# Side-chain changes in a nanobody designed against a bacterial luciferase-like protein

The target was a bacterial luciferase-like domain-containing protein, of which the sequence used may represent a single domain. The site combined helices, strands and loops near its N-terminus with residues near the other end of the chain.

Target sequence: MRFGIFYEHQLPRPWHEDSERQLIQDALDQVELADQLGIDYVWEVEHHFLEEYSHSSAPEVFLAACSQRTKNIRLGHGIILTAPHYNHPARTAERVAMLDLVSNGRVEFGSGESGSIAEMGGYHIDPPLKRPMWREGLEVALRCMTETPFPGYEGTYVSMPPRNVVPKPVQKPHPPLWVACSRRETILLAAQAGIGALTFAFIDPEEARTWVRDYEQTLADSCVPIGKAVNPQVACVTPMMLHRDERTAIARGLEGGNFFGYSLSHY

Starting nanobody (VHH) sequence: QLQLVESGGGLVQAGGSMRLSCAASGSVANYIMGWHRQAPGKQRELVAAIFLSRIYYDDSVKGRFTISRDNTKNTVYLQMNSLKVEDTAVYYCARISMGGGGKFYWGQGTQVTVSS

Backbone model:
Amino acid sequence: MRFGIFYEHQLPRPWHEDSERQLIQDALDQVELADQLGIDYVWEVEHHFLEEYSHSSAPEVFLAACSQRTKNIRLGHGIILTAPHYNHPARTAERVAMLDLVSNGRVEFGSGESGSIAEMGGYHIDPPLKRPMWREGLEVALRCMTETPFPGYEGTYVSMPPRNVVPKPVQKPHPPLWVACSRRETILLAAQAGIGALTFAFIDPEEARTWVRDYEQTLADSCVPIGKAVNPQVACVTPMMLHRDERTAIARGLEGGNFFGYSLSHY
Amino acid sequence: QLQLVESGGGLVQAGGSMRLSCAASGSVANYIMGWHRQAPGKQRELVAAIFLSRIYYDDSVKGRFTISRDNTKNTVYLQMNSLKVEDTAVYYCARISMGGGGKFYWGQGTQVTVSS
Repeated sequence: MRFGIFYEHQLPRPWHEDSERQLIQDALDQVELADQLGIDYVWEVEHHFLEEYSHSSAPEVFLAACSQRTKNIRLGHGIILTAPHYNHPARTAERVAMLDLVSNGRVEFGSGESGSIAEMGGYHIDPPLKRPMWREGLEVALRCMTETPFPGYEGTYVSMPPRNVVPKPVQKPHPPLWVACSRRETILLAAQAGIGALTFAFIDPEEARTWVRDYEQTLADSCVPIGKAVNPQVACVTPMMLHRDERTAIARGLEGGNFFGYSLSHY
Repeated sequence: QLQLVESGGGLVQAGGSMRLSCAASGSVANYIMGWHRQAPGKQRELVAAIFLSRIYYDDSVKGRFTISRDNTKNTVYLQMNSLKVEDTAVYYCARISMGGGGKFYWGQGTQVTVSS
């Protein structure tokens, strides 16, 4: 069984002068320890404007720092926002490739749309368009990573002239792809695209088995890969307190650690 | 509020053995639990850590120290054998919450003194 840790860089109020620095330095120490303990993945979120919920607006910077303190742990975007308003797809490609180079090929490339009104509003994302924007941004970024030269692109949300985009990742054809999944239909989307499902929902084990089965069936029946390789994986949230009632698990999530399920519903 | 209480420290002759205990007021089963130490005038350093079946030892204690836990008693142990004068320090138990807003929870410490 493979284990991952997921960082949102939550910072409950009150805030002090040194709170953010200490939060990030502690997280780096924790990731180094996780690597030494043989934990398989660190996943870093991208969020904007979400105050207590997340101080992780530049996940590639944090992951790059992790890469220099670790040897084996995989460095995951869990996730990076690929709608072009957040990140131009060439910039996404450049940052993911650079992180893959500095880590000697340990990058996992997770992408997502965001569910937060604060983030979409701040970046002028029209909520009904977030999924097509995510997909086009991801597709263009993948072409920037894999084509030499990139022949240019004219689409609904991205217009880019021909360029040779550098650097290129260590991992060929590109790092393994994932998409953030909070609902059953997004798991099916991941399977249809031939990419890993990075789930963030708290679901009971029986429902999780159903989601995995549906993923595998959809992958077999209707996969049209978005990238140049298939990543047929499902990552599930594992409650640390399986023997506790839901109230107890929520309270312990608020104290630290595996806290992301509550925080997503809050925003 | 989580409390961690270390016990079992004291004076021991070089080459001797000692077992430290850390009683937690909450679960230790699904958390990273660690022992750190701080010698006079030095920075606190990680000695050993445990997560599920995975264990880490600092090179300076590997083969001499053993970390273990009893999940039914919410207790973590450090068995220290072949003690050296260099092992003299205050030993701290930690519960390490990773991810989310990750946090270290520390005990009060227990003094270990190794005499020659």

All structures and effects on binding were computed, and none was measured. Numbering runs sequentially along each chain and follows no antibody scheme.

In the starting model, the binder's CDR1 lay against target Leu37, Met240 and Met241, and CDR2 met target Phe3, Gln36, Gly38 and Ile39. CDR3 followed the target segment from Ile5 to Gln10 and rested on the helix bearing Asp26, Gln30 and Ala34. Each step was made on the best design so far and compared with it.

## Arg54→Val

Binder Arg54, in CDR2, rested on target Phe3 and hydrogen-bonded to the Gly38 backbone. Changing it to valine brought a large predicted loss, and the starting design was retained. The variant could not be placed reliably on the target. Valine's short side chain has no donor for that hydrogen bond, which may explain the loss.

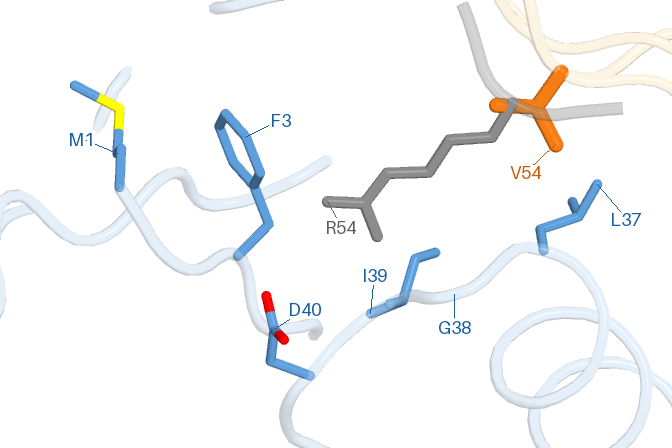
Arg54→Val near target Phe3, Gly38 and Asp40, with the old side chain gray, the new one orange and target residues blue. Throughout, dashed lines are the polar contacts of just the one model drawn; some don't hold up in repeat predictions, and the text doesn't count them.

## Ala49→Phe and Arg54→Leu

Two CDR2 positions changed together: Ala49, which grazed target Leu33 and Leu37, became phenylalanine, and Arg54, the partner of target Phe3 and Gly38, became leucine. The pair was predicted to be very harmful and was dropped. No dependable binding geometry emerged. Crowding by the ring and removal of the donor are both plausible causes, but their effects could not be separated.

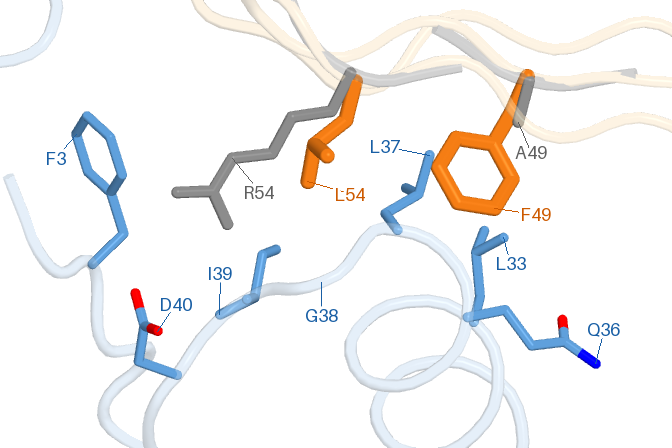
Ala49→Phe and Arg54→Leu, laid onto the earlier design's pose near target Leu33, Leu37 and Gly38.

## Arg54→Lys

Lysine next replaced the arginine lying against target Phe3 and Gly38. Predicted binding was about the same, so arginine stayed. Binder Lys54 kept the hydrogen bond to the target's Gly38 backbone and leaned on Leu37 and Gly38. A long, positively charged donor apparently sufficed, even without the Phe3 contact.

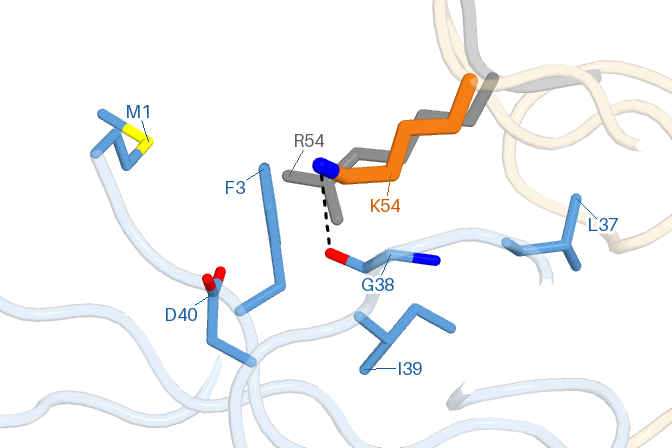
Arg54→Lys beside target Phe3, Leu37 and Gly38.

## Arg54→Lys and Gly101→Ser

The same lysine was combined with serine at CDR3 Gly101, which had only brushed target Gln10 and Leu23. The combination was predicted to be harmless, but offered no advantage and was not kept. Lys54 again bonded to target Gly38, and Ser101 settled against target Gln10. Binder Gly100 lost its backbone bond to target Glu8, and binder Phe104 left target Asp26, perhaps offsetting the new contact.

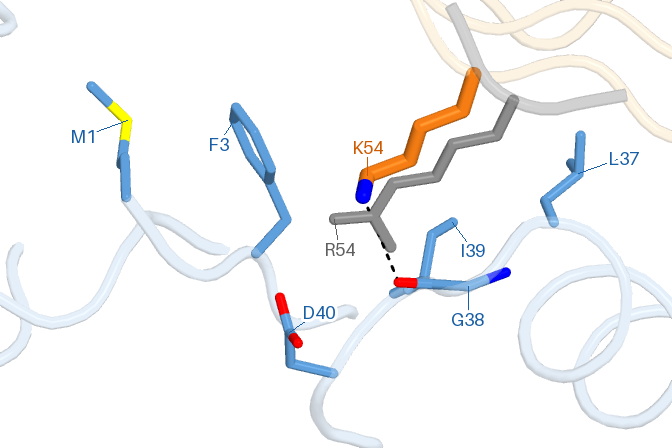
Arg54→Lys in the paired variant, near target Leu37, Gly38 and Asp40.

## Gly101→Ser

Serine was then tested alone in place of Gly101, at the fringe of target Gln10 and Leu23. The prediction hardly moved, and glycine remained. The binder shifted, again gaining contact with target Gln10 while losing the same links to Glu8 and Asp26. Serine was therefore enough to produce this seemingly even trade.

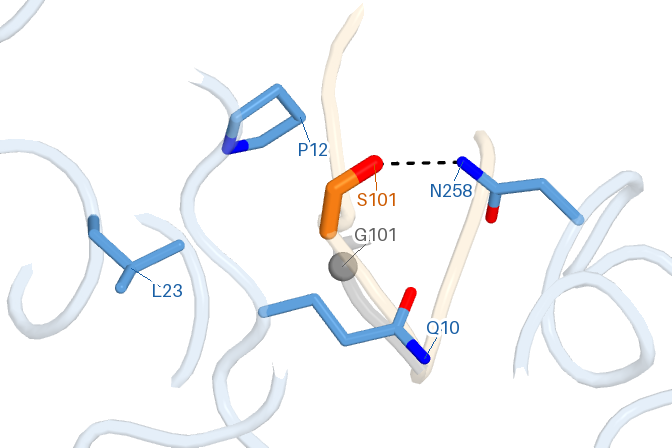
Gly101→Ser near target Gln10, Pro12 and Leu23.

## Gly100→Gln

Binder Gly100, in CDR3, made backbone-to-backbone hydrogen bonds with target Phe6, Glu8, His9 and Gln10. Glutamine here was predicted to be neutral and was not adopted. In a shifted pose, it lay against target Glu8 and Gln10 and bonded to the backbone of His9 and Gln10. Binder Gly99 gained a bond to target Gln30, while Phe104 lost target Asp26 and Gln30. These effects may have cancelled.

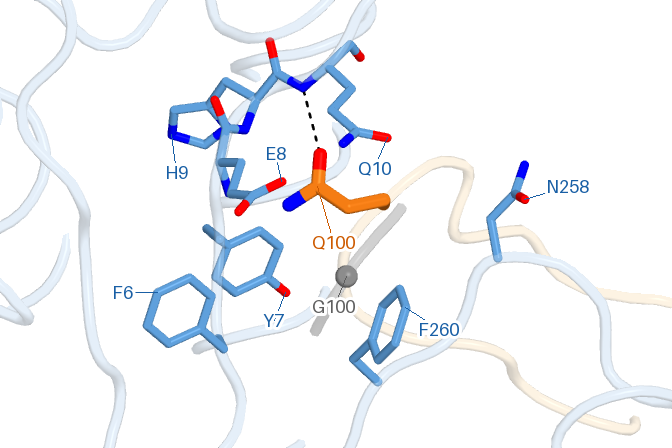
Gly100→Gln along target Phe6 to Gln10.

## Ala49→Val

Valine replaced CDR2 Ala49, which made only glancing contact with target Leu33 and Leu37. A predicted loss followed, and alanine was retained. Val49 did engage both leucines, but the binder moved, and CDR3 lost contacts with target Glu8, Asp26 and Gln30. Extra bulk against this helix may have displaced the rest of the interface.

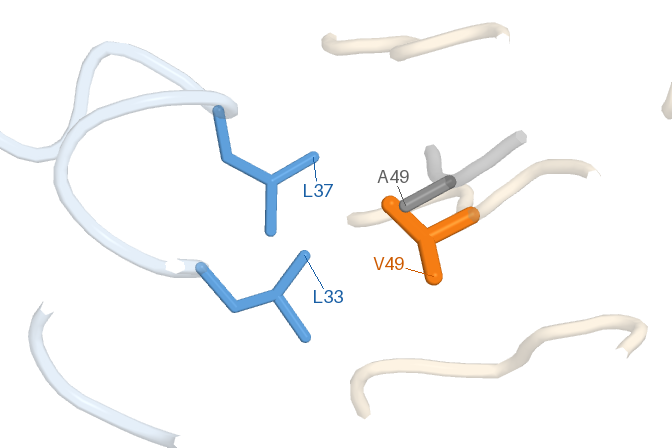
Ala49→Val facing target Leu33 and Leu37.

## Arg54→Gln

Binder Arg54, with its contacts to target Phe3 and Gly38, was changed to glutamine. This was predicted to be harmful and was set aside. The pose altered, leaving Gln54 just skimming target Leu37. Taken with the other variants here, this suggested that polarity was insufficient and that reach, positive charge or both mattered.

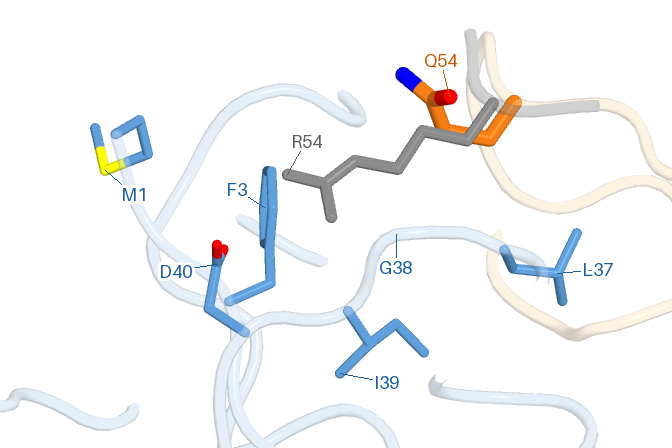
Arg54→Gln near target Phe3, Leu37 and Gly38.

## Ser27→Tyr

Ser27, in CDR1, had no consistent contact with the target. Its replacement by tyrosine gave a predicted gain, and the variant became the best design so far. Tyr27 only grazed target Ile250 and Ala251, too little to explain the result. However, the binder repositioned: its framework Leu46 and CDR2 Tyr56 reached target Leu33, and its Phe51 reached target Phe3. This packing may have outweighed the backbone bonds that Gly100 lost to target Phe6, Glu8 and His9.

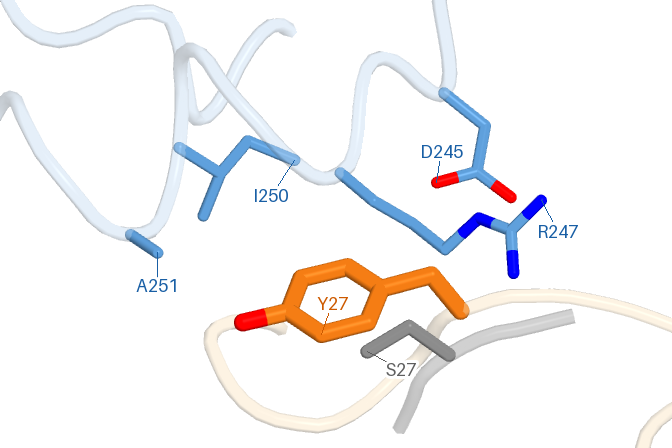
Ser27→Tyr near target Ile250 and Ala251, with the old binder laid onto the new pose.

## Tyr27→Trp

The new tyrosine, loosely adjoining target Ile250 and Ala251, was enlarged to tryptophan. The outcome was a predicted loss, so tyrosine stayed. Trp27 made marginal contact with target Arg244 in another pose. Binder Gly100 regained target Phe6 and His9, but Gly99 lost its bonds to target Tyr7 and Gln30, and Tyr56 left target Leu33. Position 27 thus seemed to act through the seating of the whole binder.

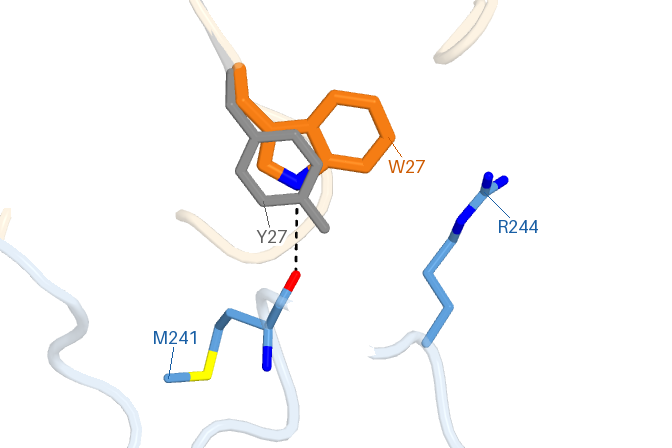
Tyr27→Trp near target Met241 and Arg244, with the old binder laid onto the new pose.

## Gly101→Gln

CDR3 Gly101, now lightly touching only target Gln10, became glutamine. Neither gain nor loss was predicted, and the change was not carried forward. The pose shifted and Gln101 rested on target Pro12. A flexible polar side chain appeared to be tolerated while adding little.

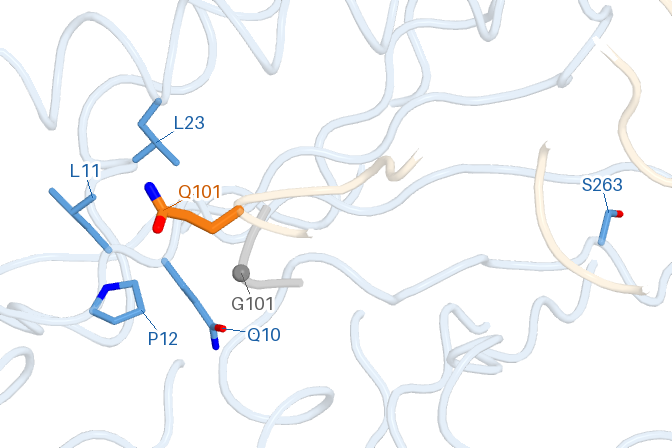
Gly101→Gln beside target Gln10 and Pro12.

## Ser97→Asp

Aspartate replaced CDR3 Ser97, which had scant contact with target Gln30. The change was predicted to be helpful and joined Tyr27 in the best design so far. Asp97 bonded through its backbone to target Gln30 and lay against Asn258. As the pose adjusted, binder Tyr31 met target Met241, Ala49 met target Leu33, and Arg54 exchanged a salt bridge with target Asp40 for a bond to the Leu37 backbone. Some CDR2 packing on target Ile39 and Leu37 was lost. Since Asp97 bonded through its main chain, the benefit may have reflected loop positioning more than charge pairing.

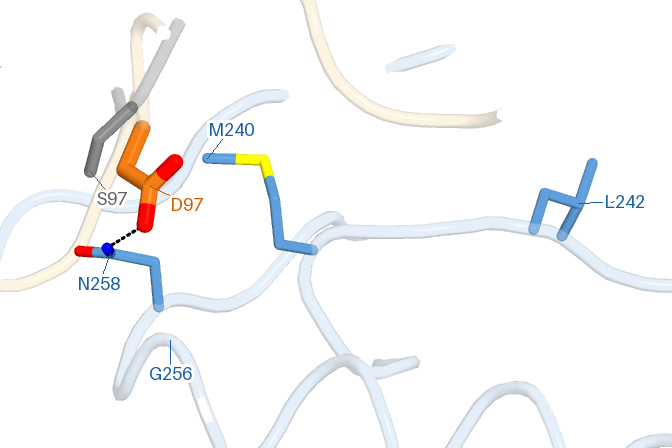
Ser97→Asp near target Met240, Gly256 and Asn258.

## Gly101→Tyr

In this background, binder Gly101 sat at the edge of target Gln10 and Leu23. Tyrosine in its place was predicted to be harmful and was discarded. The ring packed against target Gln10 and Pro12, and CDR2 contacts rearranged, with Phe51 regaining target Ile39. However, binder Ala49 left target Leu33 and Ile96 left target Gln30, suggesting that accommodating the ring loosened the hold on the helix.

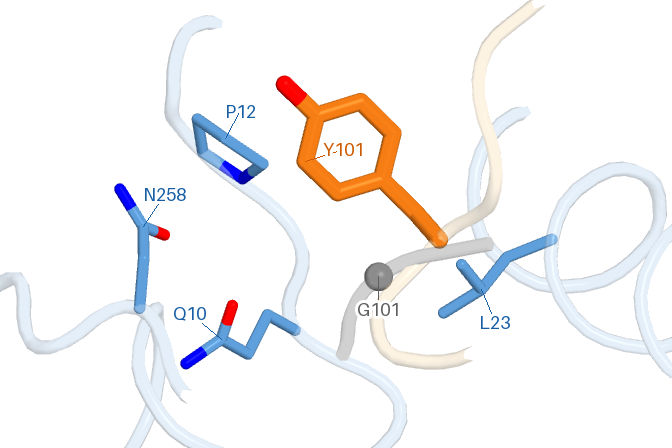
Gly101→Tyr beside target Gln10, Pro12 and Leu23.

## Phe51→Val

CDR2 Phe51, which by now lay against target Phe260, was shortened to valine. This produced a predicted loss, and phenylalanine was kept. Val51 scarcely reached target Leu37. Binder Arg54 also lost target Phe3, while Ile96 and Gly102 lost target Gln30. The ring probably filled a hydrophobic space that valine could not.

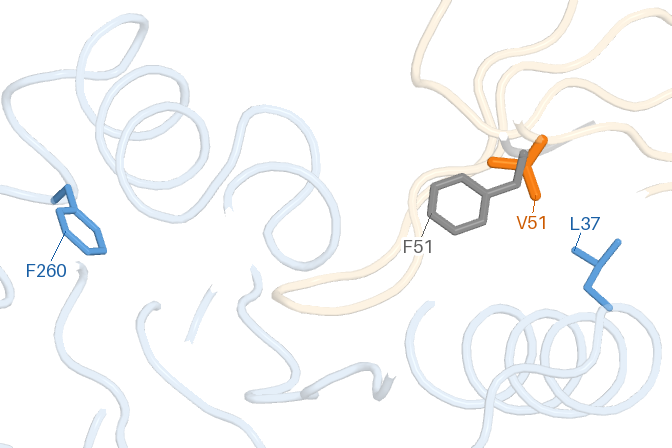
Phe51→Val near target Leu37 and Phe260.

## Gly101→Leu

Leucine was substituted for binder Gly101, still in faint contact with target Gln10 and Leu23. Predicted binding weakened, so glycine remained. Leu101 met target Gln10, Pro12 and Glu255 in a shifted pose. Despite some new CDR2 contacts, the same packing on target Leu33 and Gln30 disappeared as with tyrosine. Hydrophobic bulk seemed less acceptable here than serine or glutamine, although those were tested in earlier backgrounds.

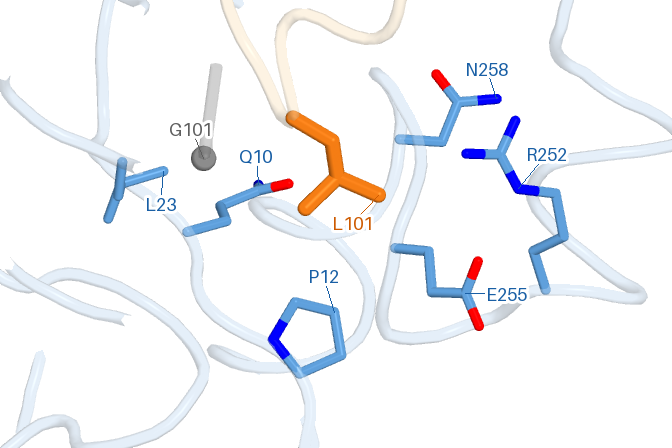
Gly101→Leu near target Gln10, Pro12 and Glu255.

## Ile32→Val and Tyr56→His

CDR1 Ile32, resting on target Leu37, became valine, while CDR2 Tyr56, against target Leu33 and Gln36, became histidine. Together they yielded a predicted gain, and both were kept. Val32 preserved its contact. His56 packed against target Leu33, Gln36 and Leu37 and hydrogen-bonded to Gln36. The compact polar ring may suit this partly polar helix face, but neither change was tested alone, so neither can be given the credit.

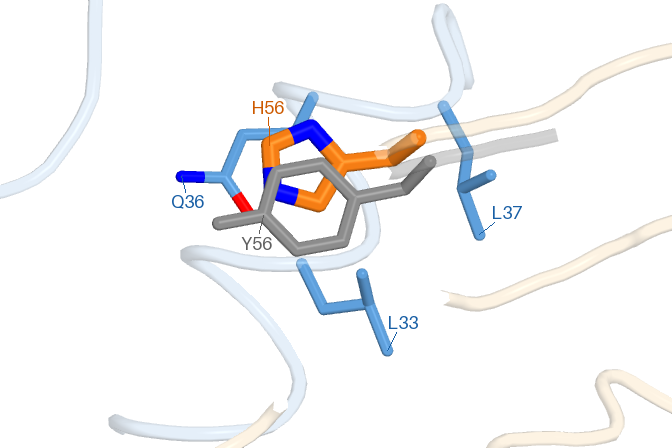
Tyr56→His against target Leu33, Gln36 and Leu37.

## Ser27→Tyr, Ile32→Val, Tyr56→His and Ser97→Asp combined

The best design overall carried these four changes and showed a large predicted gain over the start, with a confidently modelled interface.

Final sequence: QLQLVESGGGLVQAGGSMRLSCAASGYVANYVMGWHRQAPGKQRELVAAIFLSRIHYDDSVKGRFTISRDNTKNTVYLQMNSLKVEDTAVYYCARIDMGGGGKFYWGQGTQVTVSS

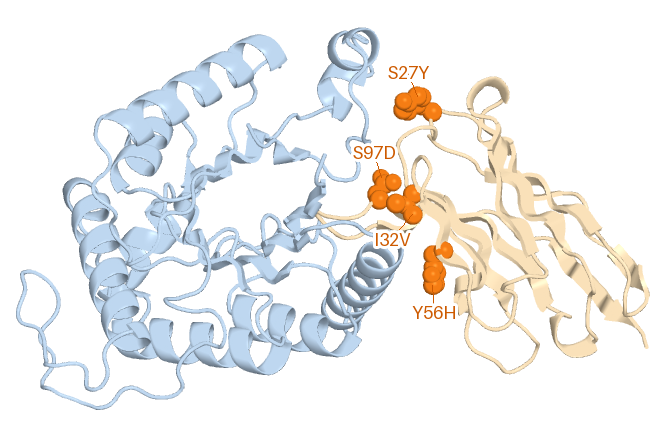
The final complex, with the target pale blue, the binder pale orange and side chains that differ from the start as orange spheres.

The predictions favored a binder that covered the target's Leu33 and Leu37 with Val32, Leu46, Ala49 and His56, the last also bonding to target Gln36. Nearby, they favored an aromatic ring at binder position 51, finally against target Ile39 and Phe259, and a long cationic donor at 54, arginine or lysine, to reach the target's Gly38 backbone. Binder Leu52 and Tyr31 extended the packing to target Phe3 and Met241, respectively.

In CDR3, Met98 lay among target Ile5, Leu33, Ala34 and Phe259, while Ile96 and Phe104 met target Gln30. The glycine-rich loop used its backbone to bond to that glutamine and to target Phe6 through His9. Aspartate at 97 and tyrosine at CDR1 position 27 were preferred, probably for their influence on the pose.

The predictions disfavored shorter, uncharged residues at binder position 54, added bulk at 49, valine at 51, tryptophan at 27 and large hydrophobic side chains at 101. Extra local packing tended not to help when it cost contacts along the target helix bearing Gln30 and Leu33.